# Shaping a minibinder against ribosomal silencing factor RsfS

RsfS is a bacterial protein that keeps the two ribosomal subunits from joining. The site considered here spans a face of its β-sheet, a neighboring loop and a helical stretch near the C-terminus.

Target sequence: MAGVSGDTELIKNMIVSIIDQNKGHDIVTFDVQNKTIIAKYMIIASGDSSRHVKALAEHVIKSLKPHDKADVEGMDEGNWVIVNFQGIMVHIFRPEVREYYKIEELWN

Starting sequence of the 90-residue minibinder: MLSEEDKEKGKKLIERMEELLDLLEKNKDDKKKKKEISEKIKEVIEKMVEIAKKSPLLVLMGAIIIAAGEPSKILYKAFLLEFKSYVENN

Modelled complex:
């Protein structure tokens, strides 16, 4: 029996794979279950341009539709897209925007 | 540990934040109003950080959210949830 935690890990792995397959880069995953109540996993990745960032997000969102609807912000600009789904928070950035905000530091 | 005064201030800030998040949702299609409400939310987050200044997580989250150029209900709700937990556990 795969519990809710097991299903979440499988979905997290699927999201990472989708980002990688679509040429997302600098993909980092944090297990934050014991560090915060806001998520179980945080995935951070980069796209080469605003168009690429939006495309990565679209692939992720499409893969989640069979499960449930995700919360999505930032698609209009494509500088920083957030996809929030069932304890998984995905951040897709342009590289210079990622360097500016440095959100990985939350988990170091 | 939070003083009783800081716990009371925290509760009022939580109520104000919840009110502002409701306003943000009600105005989700008005870009100008979303920006105005977002600035008020950032002011509340600043005050929340002052109460939770011994939490490195909340200080960093607050700084990132305040620096963000676009409103993000996802990030504001995340901050509020973490702050509620902080007040409850301290």
């Amino acid at each position: 029996m795969a519990g809710v935690s097991g299903d979440t890990e499988l979905i997290k792995n699927m999201i990472v794979s989708i980002i990688d397959q679509n040429k997302g880069h600098d993909i980092v995953t944090f297990d934050v279950q014991n560090k915060t109540i806001i998520a179980k996993y945080m995935i951070i990745a980069s796209g080469d341009s605003s168009r690429h960032v939006k495309a990565l997000a679209e692939h992720v969102i499409k893969s989640l539709k069979p499960h449930d609807k995700a919360d999505v912000e930032g698609m209009d600009e494509g500088n920083w897209v957030i996809v929030n789904f069932q304890g998984i928070m995905v951040h897709i950035f342009r590289p210079e925007v990622r360097e500016y905000y440095k959100i990985e530091e939350l988990w170091n | 540990m939070l003083s009783e005064e800081d716990k009371e201030k925290g509760k009022k800030l939580i109520e104000r934040m919840e009110e502002l998040l409701d306003l943000l949702e009600k105005n989700k299609d008005d870009k100008k109003k979303k920006k105005e409400i977002s600035e008020k939310i950032k002011e509340v987050i600043e005050k929340m950080v002052e109460i939770a200044k011994k939490s490195p997580l909340l200080v960093l989250m607050g700084a990132i959210i305040i620096a963000a150029g676009e409103p993000s209900k996802i990030l504001y709700k995340a901050f509020l949830l973490e702050f509620k937990s902080y007040v409850e556990n301290n």

All structures and effects described here are computational predictions, untested by experiment.

The binder lays helix 3 against the target's helical stretch and helix 4 across the sheet and loop. Every change is in the binder, and each mutant is made from, and compared with, the best design so far, called the working design.

## Helix 4 and its neighbors

The first mutant is L75I. Binder Leu75 rests against Trp80 and Ile82 on the target's sheet. Following L75I, the complex shows greatly impaired predicted binding. Isoleucine still meets Ile82 but loses Trp80, probably because branching closer to the backbone leaves less bulk near the indole ring.

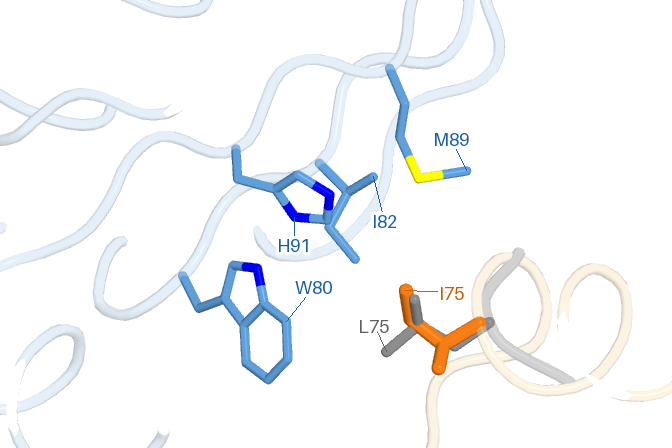
L75I, with the old side chain in gray, the new one in orange, and target Trp80, Ile82, Met89 and His91 in blue. Each close-up shows one of several predicted models, with close polar atoms joined by dashes; the discussion ignores those that don't recur across predictions.

I74L makes the reverse swap next door. Binder Ile74 nestles among target Asp71, Val72, Glu73, Ile82 and Asn84, and its backbone hydrogen-bonds to Glu73. The change is likely to be strongly detrimental to binding. The mutant cannot be placed reliably on the target, so its contacts are unknown, but the site may need isoleucine's particular shape.

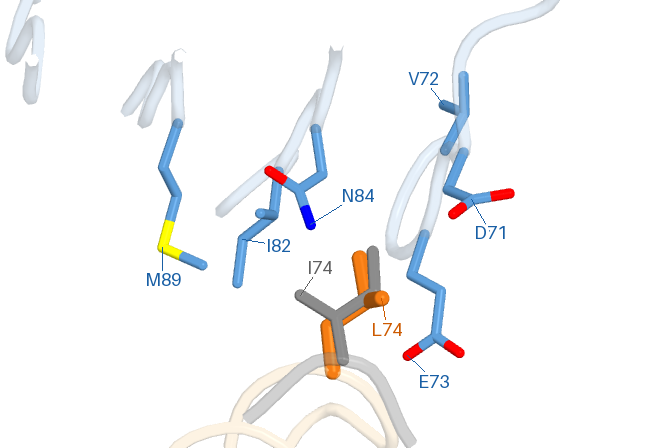
I74L, with target Asp71, Val72, Glu73, Ile82, Asn84 and Met89.

M61G/E82Y alters both interface helices. Binder Met61 touches target Leu106, while binder Glu82 hydrogen-bonds to Thr36 and the backbone of Ile37 in the target's loop. The predicted effect on binding is very unfavorable. No dependable pose emerges. Glycine may loosen helix 3 and tyrosine may be a poor substitute for a carboxylate, but the two effects cannot be separated.

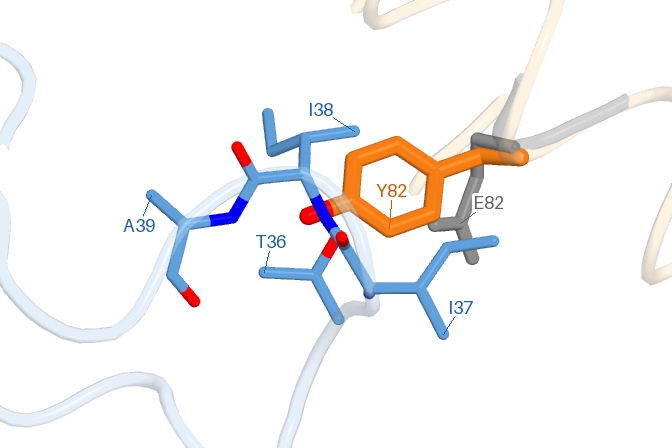
E82Y laid onto the earlier design's pose, with target Thr36, Ile37, Ile38 and Ala39.

E82D shortens that same loop-binding side chain by a methylene. Following this change, modelled binding is essentially unchanged, and the working design keeps glutamate. Aspartate makes the same hydrogen bonds to target Thr36 and Ile37, suggesting that the carboxylate matters more than its reach. Binder Met61 and Ser85 lose touch with target Leu106 and Ile37, respectively, at no evident net cost.

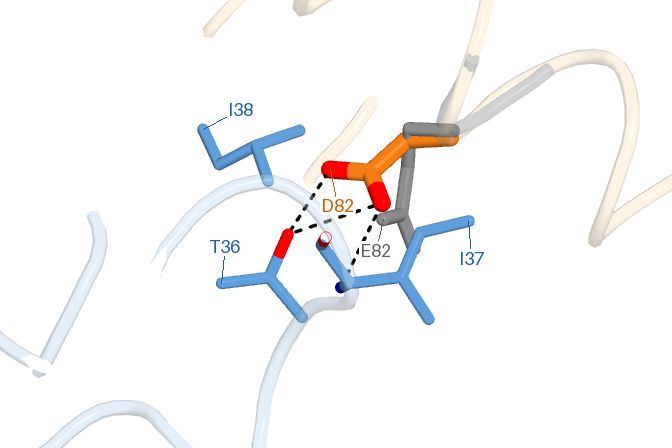
E82D, with target Thr36, Ile37 and Ile38.

S72N lies just before helix 4, where binder Ser72 hydrogen-bonds to target Glu73. Relative to the working design, it is likely to weaken binding. Asparagine merely leans on the glutamate, and the backbone hydrogen bonds from binder Lys73 and Ile74 to that residue disappear too. Although binder Ile64 gains contact with target Trp80, the larger side chain seems to nudge this segment off the strand.

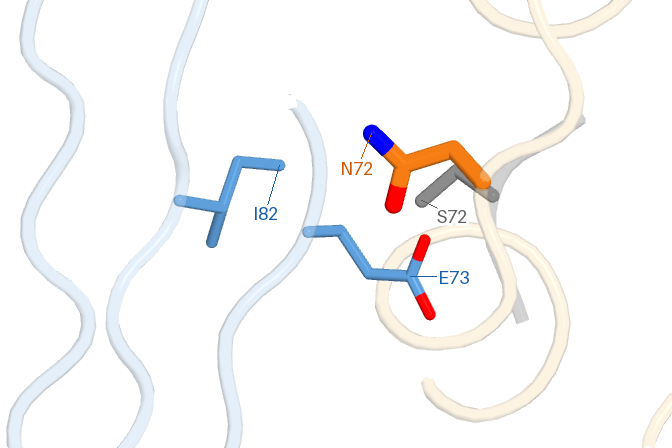
S72N, with target Glu73 and Ile82.

## The hydrophobic surface from sheet to helix

L60V/L75N replaces binder Leu60, which lies against target Glu105 and Leu106, and binder Leu75, which covers target Trp80 and Ile82. The computed effect on binding is severely detrimental, and the binder's placement becomes uncertain. A polar amide probably suits that greasy patch poorly, given the sensitivity seen with L75I, though the shorter valine may contribute.

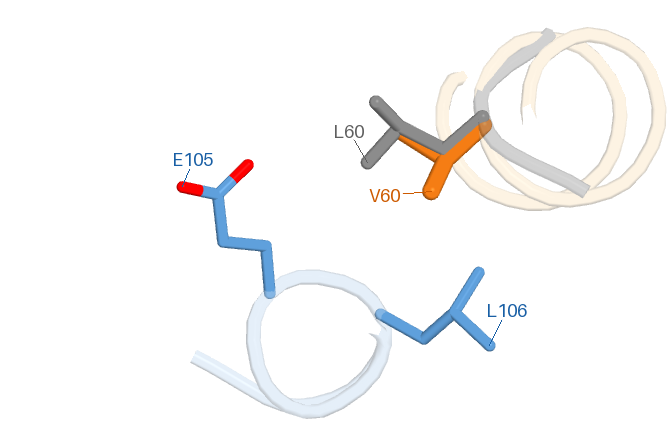
L60V superposed on the earlier design's pose, with target Glu105 and Leu106.

L57F/I64F brings aromatic rings to helix 3. Binder Leu57 contacts target Leu106 and Trp107, and binder Ile64 contacts target Ile103 and Leu106. Following these changes, predicted binding is much weaker. Phe57 keeps the same partners, whereas Phe64 holds on to Ile103 but trades Leu106 for target Trp80 and Tyr101. Binder Met61 and Ser85 also lose their contacts. The extra bulk may disturb how the helices sit, though neither ring can be singled out.

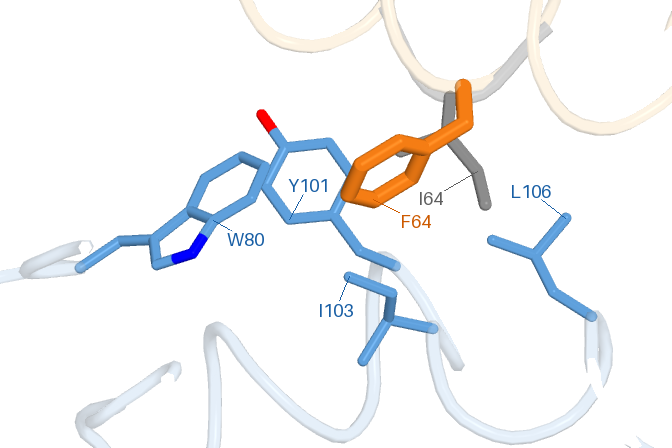
I64F, with target Trp80, Tyr101, Ile103 and Leu106.

## Around the loop between helices 3 and 4

K73E reverses a charge at the start of helix 4, where the backbone of binder Lys73 hydrogen-bonds to target Glu73. It is likely to be highly detrimental to binding. The backbone bond survives, but the new carboxylate sits close to that of the target's glutamate, making repulsion the natural explanation.

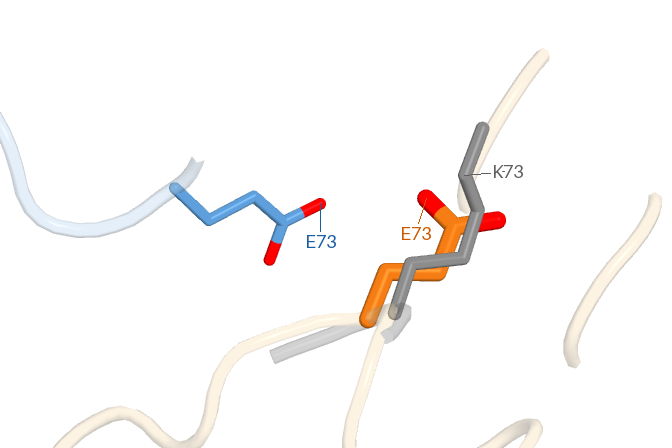
Binder change K73E, with target Glu73.

A68L enlarges binder Ala68, a loop residue that only grazes target Trp80 and Tyr101. The predicted effect on binding is favorable, and A68L enters the working design. Leucine now settles against both rings, and the backbone of binder Ala67 gains a hydrogen bond to Tyr101. Covering this aromatic surface probably buries more nonpolar area and steadies the loop.

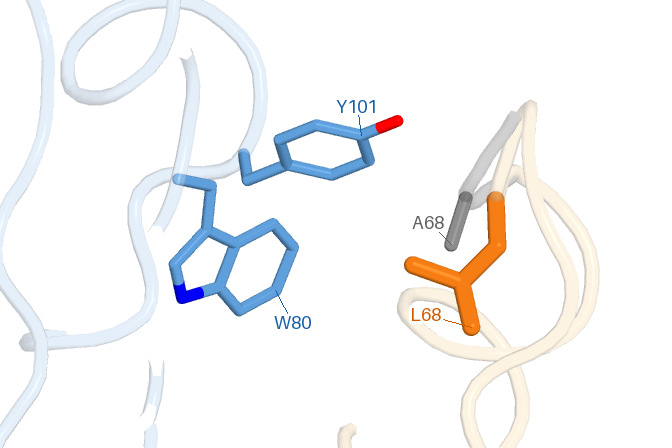
A68L, with target Trp80 and Tyr101.

L68F/I74V swaps that new leucine, on target Trp80 and Tyr101, for a ring, and trims a methyl group from binder Ile74 on the sheet. Following this pair, the complex shows sharply impaired computed binding. Phe68 keeps both aromatic partners, and binder Ile64 picks up Trp80. Val74 retains its backbone bond but no longer reaches target Asp71, Val72 or Ile82. That lost packing is a plausible cause, although neither change is tested alone.

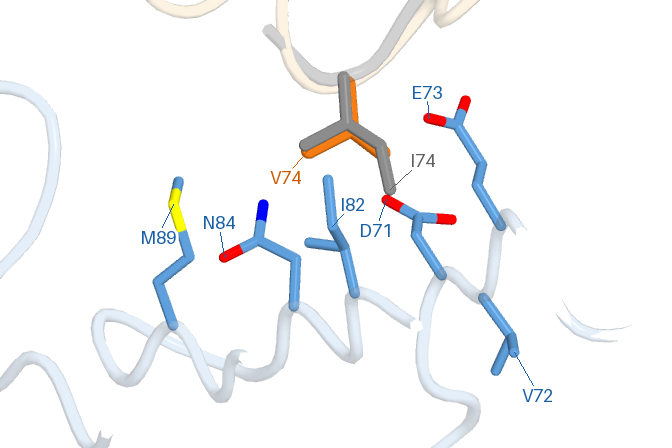
I74V, with target Asp71, Val72, Glu73, Ile82, Asn84 and Met89.

## Along the faces of both helices

L75F/E82I changes the binder's leucine over target Trp80 and Ile82, together with its glutamate bonded to target Thr36 and Ile37. The pair is expected to damage binding badly. There is no trustworthy pose to inspect. Isoleucine cannot make the carboxylate's hydrogen bonds and phenylalanine may crowd the sheet, so either could be responsible.

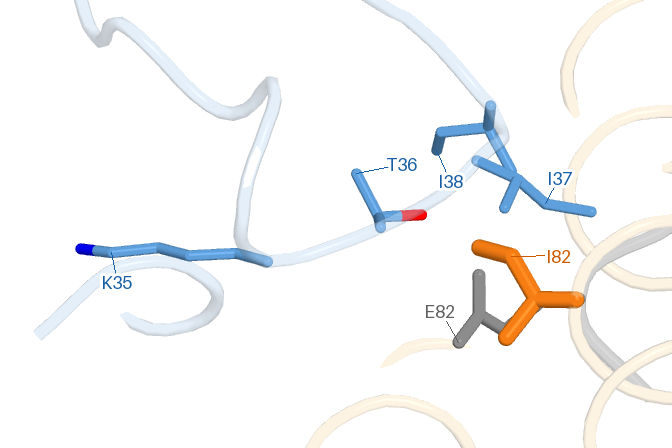
E82I overlaid on the earlier design's pose, with target Lys35, Thr36, Ile37 and Ile38.

S72Q/I74V revisits binder Ser72, hydrogen-bonded to target Glu73, and binder Ile74, seated on the surrounding strands. The modelled effect on binding is strongly detrimental. Gln72 only brushes target Glu73, Gly74, Trp80 and Ile82. Val74 loses target Asp71 and Val72 as well as its backbone bond to Glu73. Both valine mutants thus appear to underfill this spot, though here the missing serine bond may matter as much.

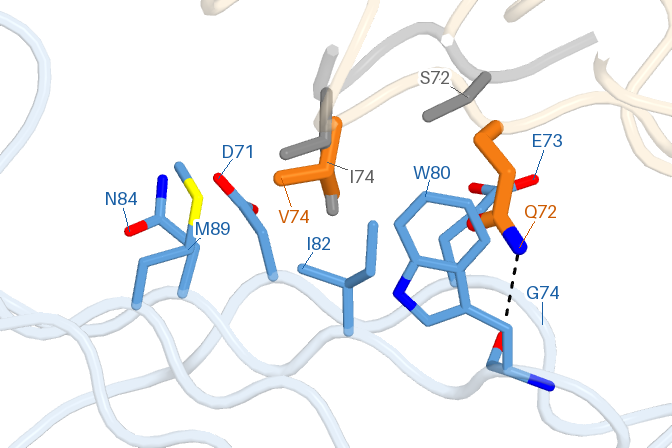
S72Q/I74V, with target Asp71, Glu73, Gly74, Trp80, Ile82, Asn84 and Met89.

L60I/I64S acts on helix 3, where binder Leu60 meets target Glu105 and Leu106, and binder Ile64 meets target Ile103 and Leu106. Following these changes, predicted binding falls steeply. Ile60 keeps only Leu106, Ser64 finds no lasting partner, and binder Ala67 loses its backbone bond to target Tyr101. Together the changes probably strip too much nonpolar cover from the target's helical stretch.

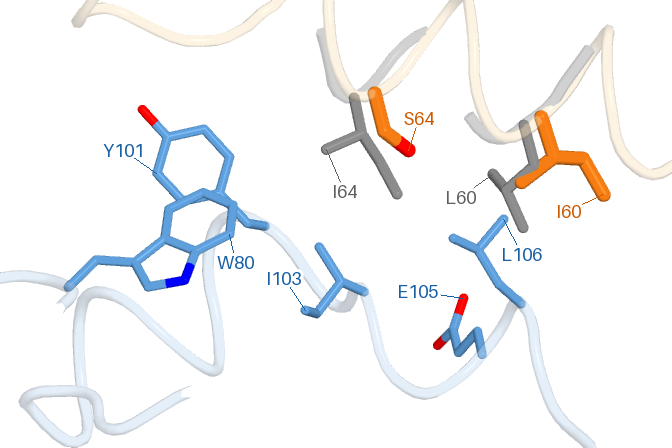
L60I/I64S, with target Trp80, Tyr101, Ile103, Glu105 and Leu106.

D29N/A78K involves binder Asp29, a loop residue with no persistent target contact, and binder Ala78, which touches target Ile38 from helix 4. The pair is likely to benefit binding, and both changes are carried forward. Lys78 lies along target Ile38 and Met89 and hydrogen-bonds to Asn84 and the backbone of Ile38. Lysine seems well suited here, offering a nonpolar stem and a hydrogen-bonding tip. Asn29 still does not engage the target, but an indirect contribution cannot be excluded.

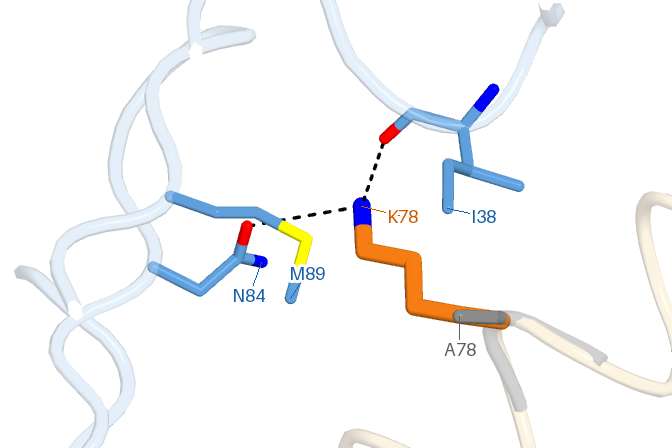
A78K, with target Ile38, Asn84 and Met89.

A67G/L68E replaces binder Ala67, whose backbone bonds to target Tyr101, and binder Leu68, which covers target Trp80 and Tyr101. The predicted effect on binding is very detrimental. Gly67 hardly reaches Tyr101 and the hydrogen bond is gone, while Glu68 still lies against both rings. A more flexible helix end and a charge pressed onto aromatic surface may both be costly.

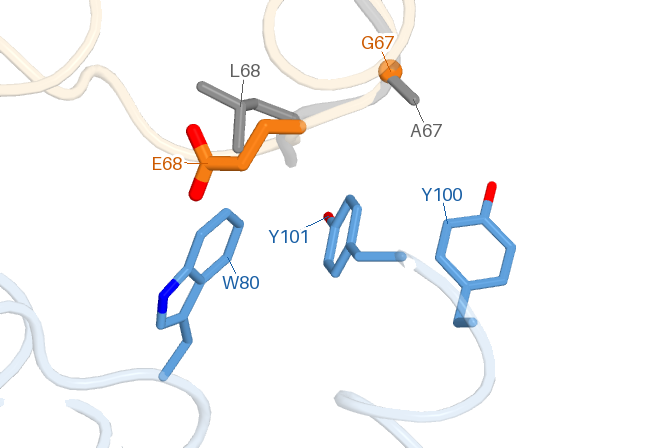
A67G/L68E, with target Trp80, Tyr100 and Tyr101.

L60K/A67K puts lysines in place of binder Leu60, next to target Glu105 and Leu106, and binder Ala67, bonded to target Tyr101. Following these changes, the complex shows improved predicted binding, and both join the working design. Lys60 stays against Leu106 and hydrogen-bonds to the backbone of Glu105. Lys67 keeps the bond to Tyr101, lies along target Tyr100 and Tyr101, and adds a hydrogen bond to the backbone of Tyr100. Each appears to combine packing with a bond to an available carbonyl, though their separate contributions are unknown.

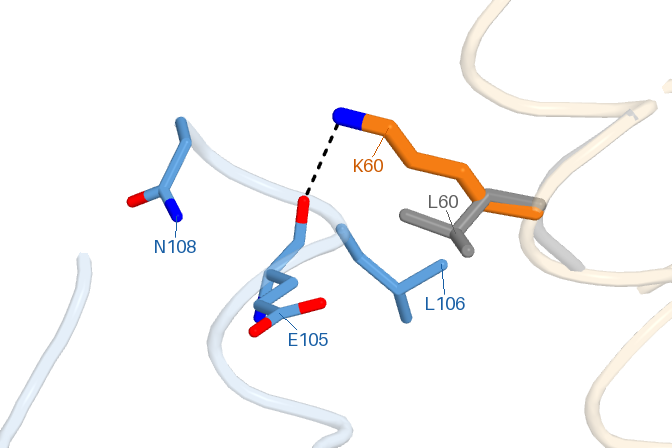
L60K, with target Glu105, Leu106 and Asn108.

## The interface as a whole

The best design overall is D29N/L60K/A67K/A68L/A78K. It is predicted to bind far better than the starting design, and its interface is modelled with confidence.

Final sequence: MLSEEDKEKGKKLIERMEELLDLLEKNKNDKKKKKEISEKIKEVIEKMVEIAKKSPLLVKMGAIIIKLGEPSKILYKKFLLEFKSYVENN

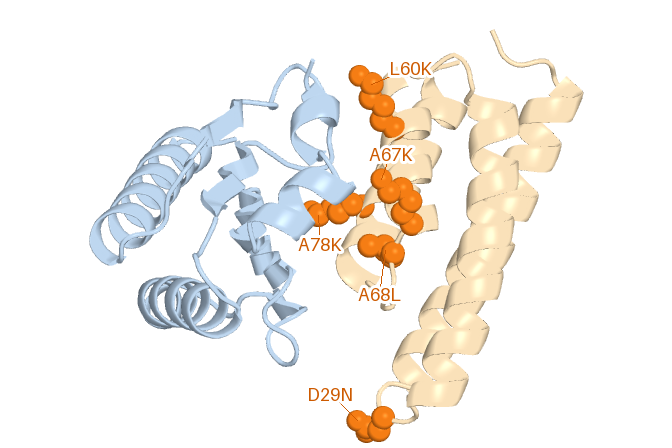
The final complex, with the target in pale blue, the binder in pale orange and the side chains of D29N/L60K/A67K/A68L/A78K as orange spheres.

On the target's sheet, the predictions favor closely fitted aliphatic side chains: binder Ile74 among target Val72, Ile82 and Asn84, and binder Leu75 against target Trp80. Even their isomers fare much worse. Nearby, they favor a small hydrogen-bonding residue at binder position 72, with the following backbone bonded to target Glu73.

Toward the helical stretch, they favor nonpolar cover of target Leu106 and its neighbors by binder Leu57, Met61 and Ile64, although these positions are changed only in pairs. Binder Leu68 usefully extends that cover to target Trp80 and Tyr101. At the target's loop, binder Leu81 and Ser85 rest on Ile37, and either glutamate or aspartate at binder position 82 can engage target Thr36. Lysines at binder positions 60, 67 and 78, also introduced in paired changes, fit a shared pattern of packing along the target while hydrogen-bonding to its backbone.

The predictions argue against an acid at binder position 73 and, less directly, against polar replacements at 64, 68 and 75, glycine in helix 3, and aromatic rings where aliphatic side chains already fit.